Client: A tyrosine sits in a short helix just before the end of my target, a BrnT family toxin from Sphingobium fuliginis, and it forms part of the site for a nanobody.

The target sequence, possibly one domain of the protein: MEVESDPAKDATNIAKHGVSLQAAERFDWDTALVVEDDRFDYGEMRFYAVGYIGDRLHTLIYADGSHEDAVRAISLWPSTRAEVKRYEA

The starting nanobody: QVQLQESGGGLVQAGGSLRLSCTYSGQSISRYDLGWFRQAPGKERETVATIGIFFDSTQYADAVKGRFTISRDNAKDTVYLEMNSLKPEDTAVYYCASMRYRLTKLEIENWGQGTQVTVSS

This is the structural model for those sequences.
């Protein structure tokens, strides 16, 4: 499974959150909680996931990638306290 | 050993109401999308309603919108389907299911055994 990202979005994500979108390659999908992100009409299906990268929970926004075995990382940040609480509930 | 057990089915006249329950044993429901599905004789199983994990987002088949309500009680590991204004075409075996996304695809993890709902005219 491949993680794709836009270099401009990656640069913005690093500036805002201190995390490269490439870190999503280490995201633990097996224990992640995933929901569809339908808060807006993005023109595509987007997903909101909370899962581990190493010892810390992160929140990842992603979509389908360019081919069947790929996803496209859109935003990535260390999970907020509220997101951690929901993951642990 | 995860088990899902539906209850609340039965025979009801058109225009009536039923409340289905599905109780999980062997796992907490808090980490799963949950759904109700139905299968009429000679037809494929179809989605009736789903409810999400974080935002409690709900989706309904067009045929049941405004008449059915899905809800969940994570403390009781139970999902409900409130069915109002029932019609004969709602007659089916109703199944609950737990689901989760595998990346971008919603997959069924576990099915219930099913409960019969029969709506007479």
């Amino acid at each position: 499974m491949e993680v794709e990202s836009d270099p401009a979005k990656d640069a913005t994500n690093i500036a805002k959150h201190g995390v490269s979108l490439q870190a999503a390659e280490r995201f633990d999908w097996d224990t992640a909680l995933v929901v569809e992100d339908d808060r807006f009409d993005y023109g595509e299906m987007r997903f909101y996931a909370v899962g581990y990268i190493g010892d810390r929970l992160h929140t990842l926004i992603y979509a389908d990638g360019s081919h069947e075995d790929a996803v496209r990382a859109i935003s990535l940040w260390p999970s907020t306290r509220a997101e951690v609480k929901r993951y642990e509930a | 050993q995860v088990q899902l057990q539906e209850s609340g089915g039965g025979l009801v006249q058109a225009g009536g109401s039923l409340r289905l329950s599905c109780t999980y044993s062997g796992q907490s429901i808090s980490r799963y999308d949950l759904g109700w599905f139905r299968q009429a004789p000679g037809k494929e199983r179809e989605t009736v309603a789903t409810i999400g994990i974080f935002f409690d987002s709900t989706q309904y088949a067009d045929a049941v919108k405004g008449r059915f309500t899905i809800s969940r009680d994570n403390a009781k590991d139970t999902v409900y389907l409130e069915m109002n204004s029932l019609k004969p075409e709602d007659t089916a075996v109703y199944y609950c299911a737990s689901m989760r996304y595998r990346l971008t695809k919603l997959e069924i993890e576990n099915w219930g055994q099913g409960t019969q709902v029969t709506v007479s005219s």

Consultant: That tyrosine is the target's Y87, numbering each chain sequentially rather than by an antibody scheme. The site also spans several strands and a loop from W29 to A32. The structures here are computed, and so is every verdict on binding; nothing is measured. Each step is compared with the parent sequence, the best design so far.

Client: The first step changes I to P at position 53 and F to A at position 54, in CDR2. What do those residues touch?

Consultant: The binder's I53 rests on the target's V35, and F54 covers L33, V35, Y48 and R86. The pair is predicted to strengthen binding and becomes the parent sequence. Proline reaches both L33 and V35, while alanine keeps only R86. Proline may steady the loop, but neither change can be credited alone.

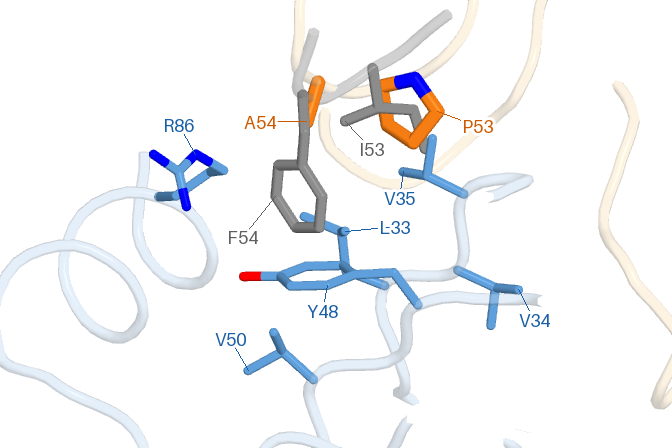
I to P at position 53 and F to A at position 54, with old side chains gray, new ones orange, and target residues including L33, V35, Y48 and R86 blue. In every panel, a dashed line is a polar contact in that particular model; only those that persist from model to model count as bonds in the text.

Client: What about A to I at position 54, where alanine meets the target's R86?

Consultant: Predicted binding is essentially unchanged, so alanine stays. Isoleucine adds the target's L33, V35 and Y48, but the binder's R100 loses a backbone hydrogen bond to A32. Extra hydrophobic bulk here seems optional.

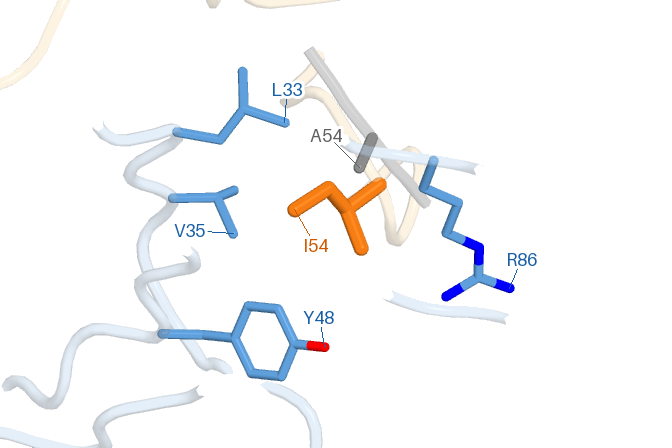
A to I at position 54, beside target L33, V35, Y48 and R86.

Client: And T to F at position 104, in CDR3?

Consultant: Threonine lies against the target's F47, Y62 and D64, and hydrogen-bonds to D64. The variant is predicted to bind worse. The ring reaches A63 and V71 too, but cannot make that bond, and probably leaves the acidic group poorly partnered.

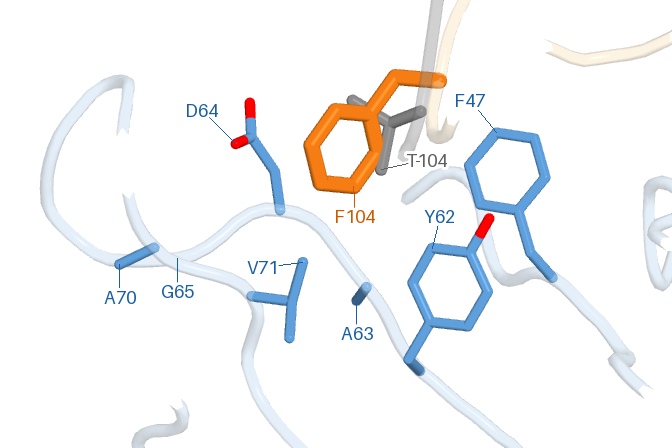
T to F at position 104, among target F47, Y62, A63, D64 and V71.

Client: In CDR1, how does S to Y at position 30 fare?

Consultant: Serine only grazes the target's last residue, A89. The change is expected to hurt. Tyrosine packs against A89 and hydrogen-bonds to the backbone of Y87, so the contacts don't explain the loss.

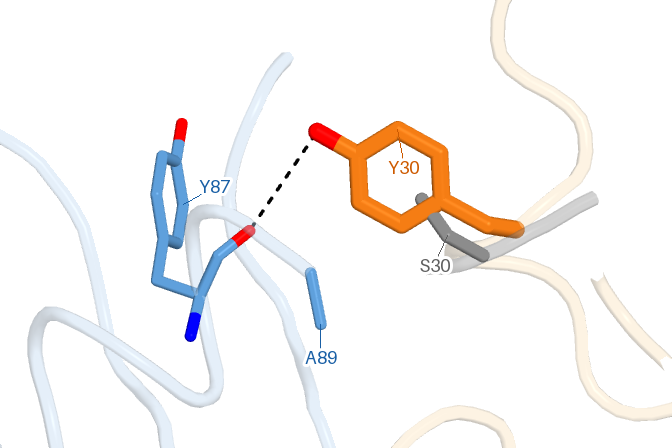
S to Y at position 30, near target Y87 and A89.

Client: Take F to N at position 55.

Consultant: In the parent sequence, this ring sits on the target's V35, Y48 and R86. Predicted binding is reduced. Asparagine merely brushes R86, and the binder's A54 loses its contact there. A small polar group likely covers this largely hydrophobic patch poorly.

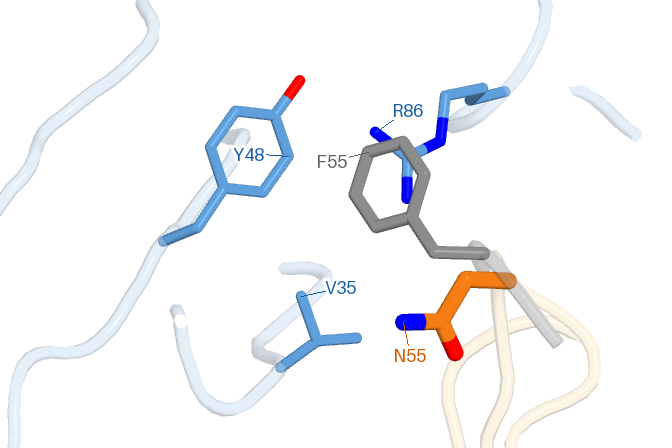
F to N at position 55, facing target V35, Y48 and R86.

Client: Suppose we combine R to Y at position 31 with T to Y at position 104.

Consultant: Arginine hydrogen-bonds to the backbone of the target's T31 and Y87 and leans on L33 and Y87; threonine holds F47, Y62 and D64. Together the changes are predicted to weaken binding greatly. No reliable binding arrangement emerges, and the blame can't be divided.

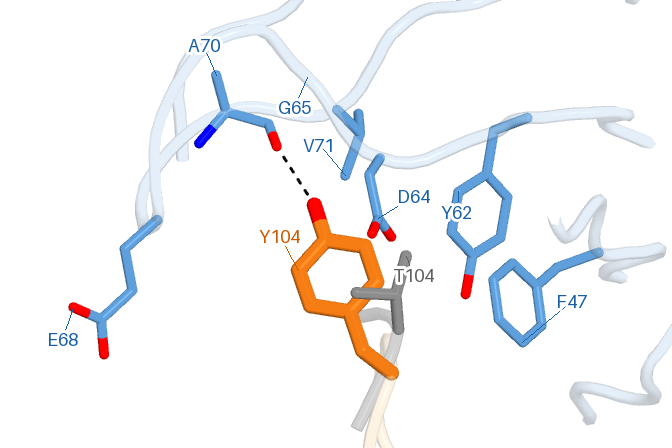
T to Y at position 104, near target F47, Y62, D64 and V71.

Client: What of R to P at position 31 with R to Q at position 100?

Consultant: The first arginine links the target's T31 and Y87, and the second, in CDR3, hydrogen-bonds to the backbone of W29, D30 and A32. This variant scores far below the parent sequence and has no convincing placement. Losing both long hydrogen-bond donors plausibly leaves the target's loop unanchored.

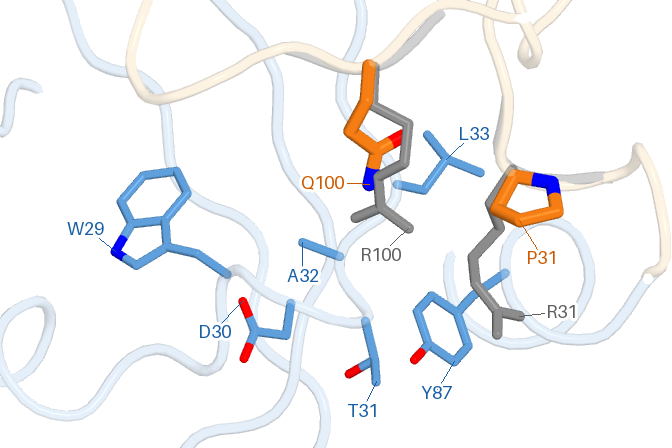
R to P at position 31 and R to Q at position 100, laid onto the parent's pose beside target W29 to L33 and Y87.

Client: How about A to T at position 54?

Consultant: Alanine's partner is still the target's R86. Threonine is predicted to bind worse, despite adding V35. Since the larger isoleucine is tolerated, the likely problem is a hydroxyl beside hydrophobic side chains rather than size.

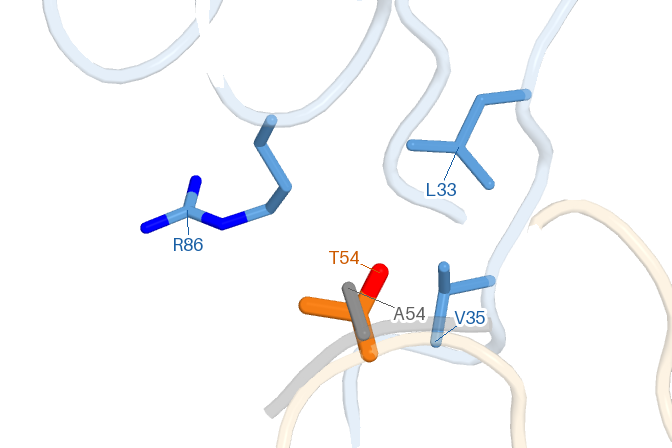
A to T at position 54, next to target L33, V35 and R86.

Client: Now D to N at position 33, with F to H at position 55?

Consultant: Aspartate hardly meets the target's V34, while phenylalanine covers V35, Y48 and R86. Predicted binding is sharply reduced. Asparagine stays just as marginal, and histidine keeps no stable contact. That fits a need for a nonpolar ring at position 55, though the lost charge at position 33 could contribute.

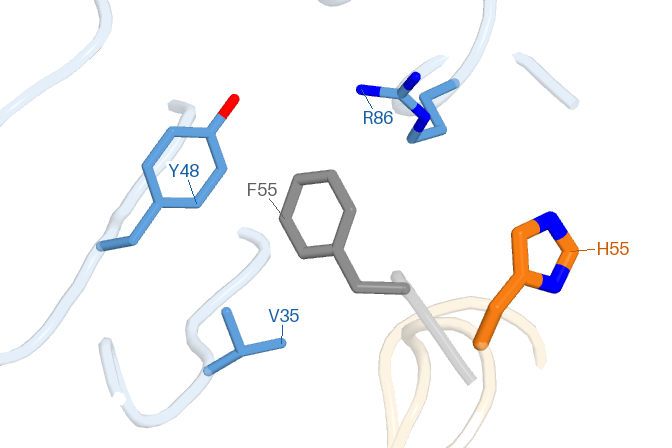
F to H at position 55, opposite target V35, Y48 and R86.

Client: And S to R at position 30, with K to S at position 105?

Consultant: Serine skims the target's A89, and lysine has no lasting contact. This step is predicted to bind better, and both changes enter the parent sequence. Arginine packs on A89 and hydrogen-bonds to its backbone, while position 105 stays clear of the target. A positive charge may suit the acidic chain end, but the two effects aren't separated.

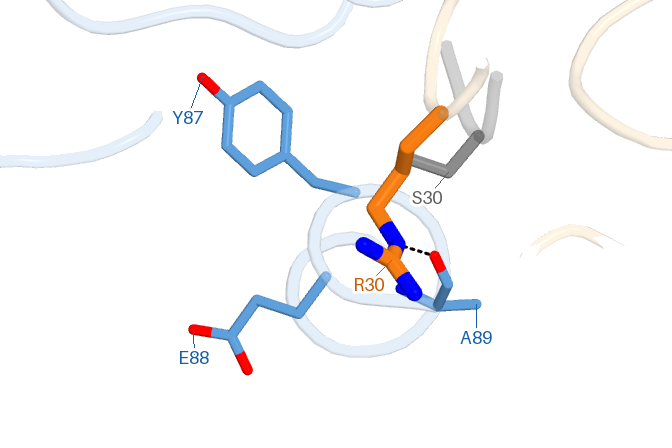
S to R at position 30, by target Y87, E88 and A89.

Client: What does R to L at position 100 do?

Consultant: Here arginine hydrogen-bonds to the backbone of the target's W29 and D30 and lies against D30. The change is expected to hurt badly, and no trustworthy pose is found. Leucine's side chain donates no hydrogen bonds, which probably leaves the loop's carbonyls without a partner.

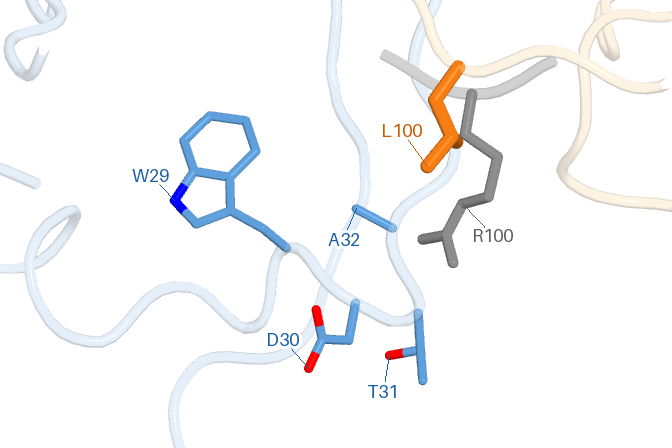
R to L at position 100, laid onto the parent's pose near target W29, D30, T31 and A32.

Client: Then R to F at position 31, with R to N at position 100?

Consultant: Position 31 now contacts the target's A32, L33 and Y87, bonding to the Y87 backbone, while position 100 holds W29 and D30. The pair scores far below the parent sequence, without a dependable pose. Phenylalanine offers no donor, and asparagine may be too short to replace arginine.

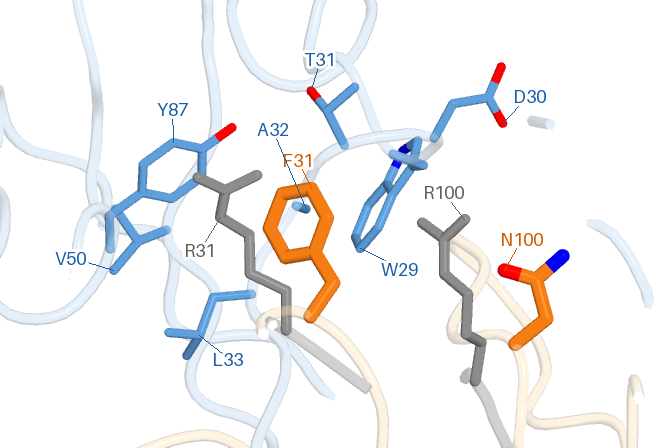
R to F at position 31 and R to N at position 100, laid onto the parent's pose by target W29 to L33 and Y87.

Client: What about R to P at position 31 alone?

Consultant: It replaces that same arginine on the target's A32, L33 and Y87, and is predicted to weaken binding severely. Only a faint touch on L33 remains. Proline lacks the reach and the donors, and may also distort CDR1.

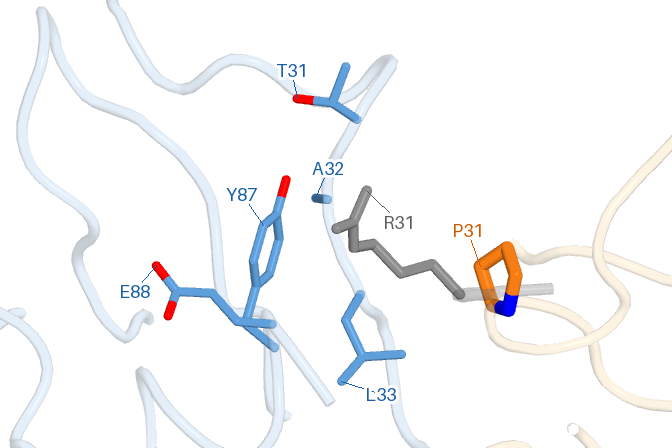
R to P at position 31, near target T31, A32, L33 and Y87.

Client: Consider L to G at position 103.

Consultant: Leucine packs against the target's M1, W29 and V71, and its backbone hydrogen-bonds to Y62. Predicted binding is improved, so glycine joins the parent sequence. The packing goes, but the backbone bond survives. Perhaps glycine lets CDR3 settle with less strain; the contacts alone don't show why.

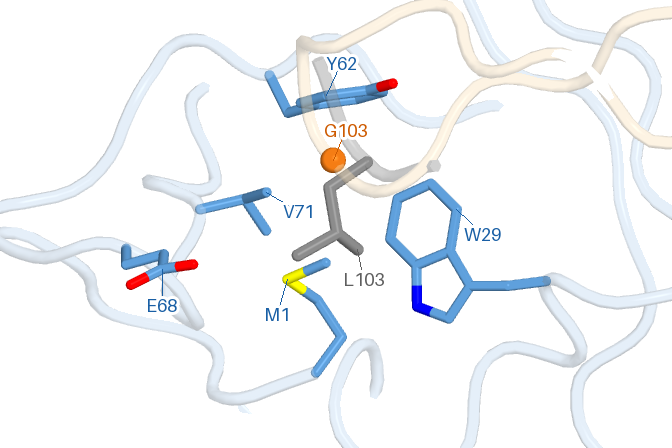
L to G at position 103, amid target M1, W29, Y62 and V71.

Client: And Y to M at position 101?

Consultant: Tyrosine rests on the target's V34 and F47. Methionine scores below it while touching the same residues. A flat, rigid ring may fit that surface better than a flexible chain.

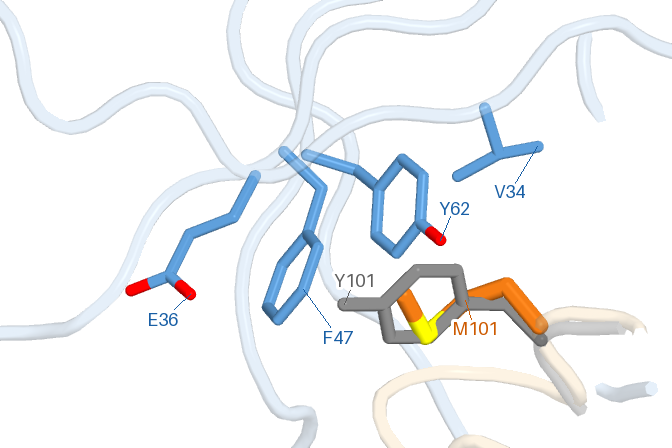
Y to M at position 101, against target V34 and F47.

Client: How does R to K at position 102 compare?

Consultant: That arginine scarcely reaches the target's M1. Predicted binding is about the same, and arginine stays. Lysine is equally peripheral and keeps the charge, so probably little is altered.

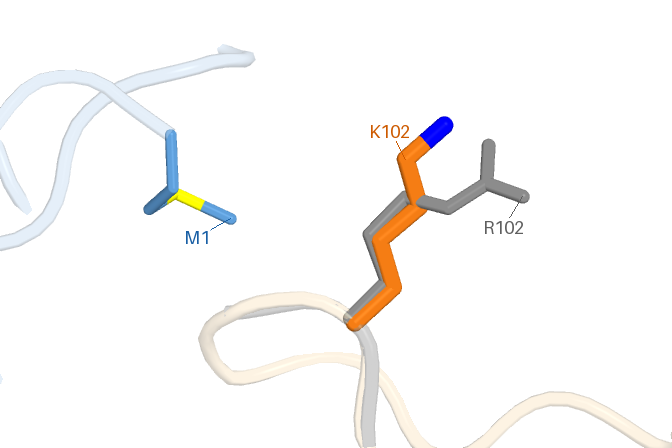
R to K at position 102, near target M1.

Client: What happens with R to Y at position 30?

Consultant: Arginine packs on the target's A89 and bonds to its backbone. Tyrosine is predicted to bind much worse. It touches E88 and A89, but bonds to the Y87 backbone instead. It also trails serine here, suggesting that a bulky neutral ring suits this chain end poorly.

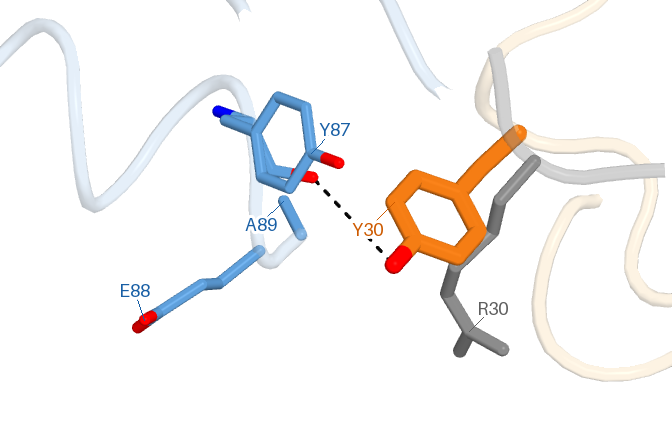
R to Y at position 30, alongside target Y87, E88 and A89.

Client: And G to R at position 103, with T to H at position 104?

Consultant: Glycine bonds through its backbone to the target's Y62, and threonine packs on F47, Y62 and D64, bonding to D64. The combination is expected to hurt greatly. Arginine keeps the backbone bond, touches M1 and forms a salt bridge with D69; histidine keeps the D64 bond but loses Y62. Crowding is a possible cause, though neither change is isolated.

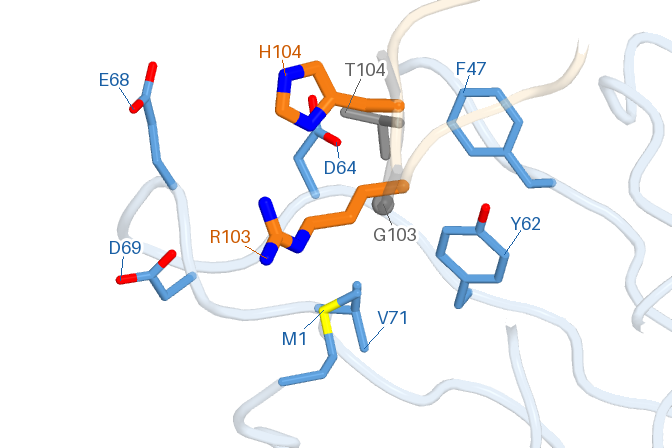
G to R at position 103 and T to H at position 104, near target M1, F47, Y62, D64 and D69.

Client: Which design comes out best overall?

Consultant: The one carrying R30, P53, A54, G103 and S105. It is predicted to bind far better than the start, with moderate confidence in the modelled interface.

Its sequence: QVQLQESGGGLVQAGGSLRLSCTYSGQSIRRYDLGWFRQAPGKERETVATIGPAFDSTQYADAVKGRFTISRDNAKDTVYLEMNSLKPEDTAVYYCASMRYRGTSLEIENWGQGTQVTVSS

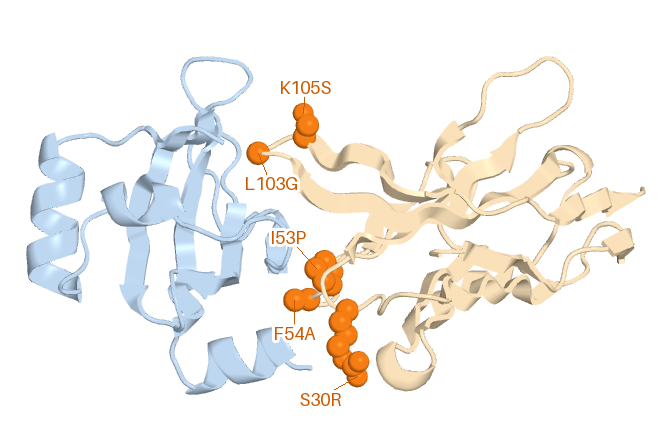
The whole final complex, with the target pale blue, the binder pale orange, and side chains that differ from the start as orange spheres.

Client: So what does this target want from a binder?

Consultant: The predictions favor arginines at positions 31 and 100, bonding to the target's exposed backbone at T31, Y87 and D30, and another at position 30 for A89. They favor phenylalanine at position 55 over the target's V35, Y48 and R86, and tyrosine at position 101 on V34 and F47. Beside the phenylalanine, proline at position 53 and a nonpolar residue at position 54 fit well. Near the target's Y62 and D64, they favor compact residues: glycine at position 103, bonding through its backbone, and threonine at position 104, through its hydroxyl.

They argue against replacing the arginines at positions 31 and 100, against polar side chains at positions 54 and 55, and against rings at positions 30 and 104, even when those rings add contacts.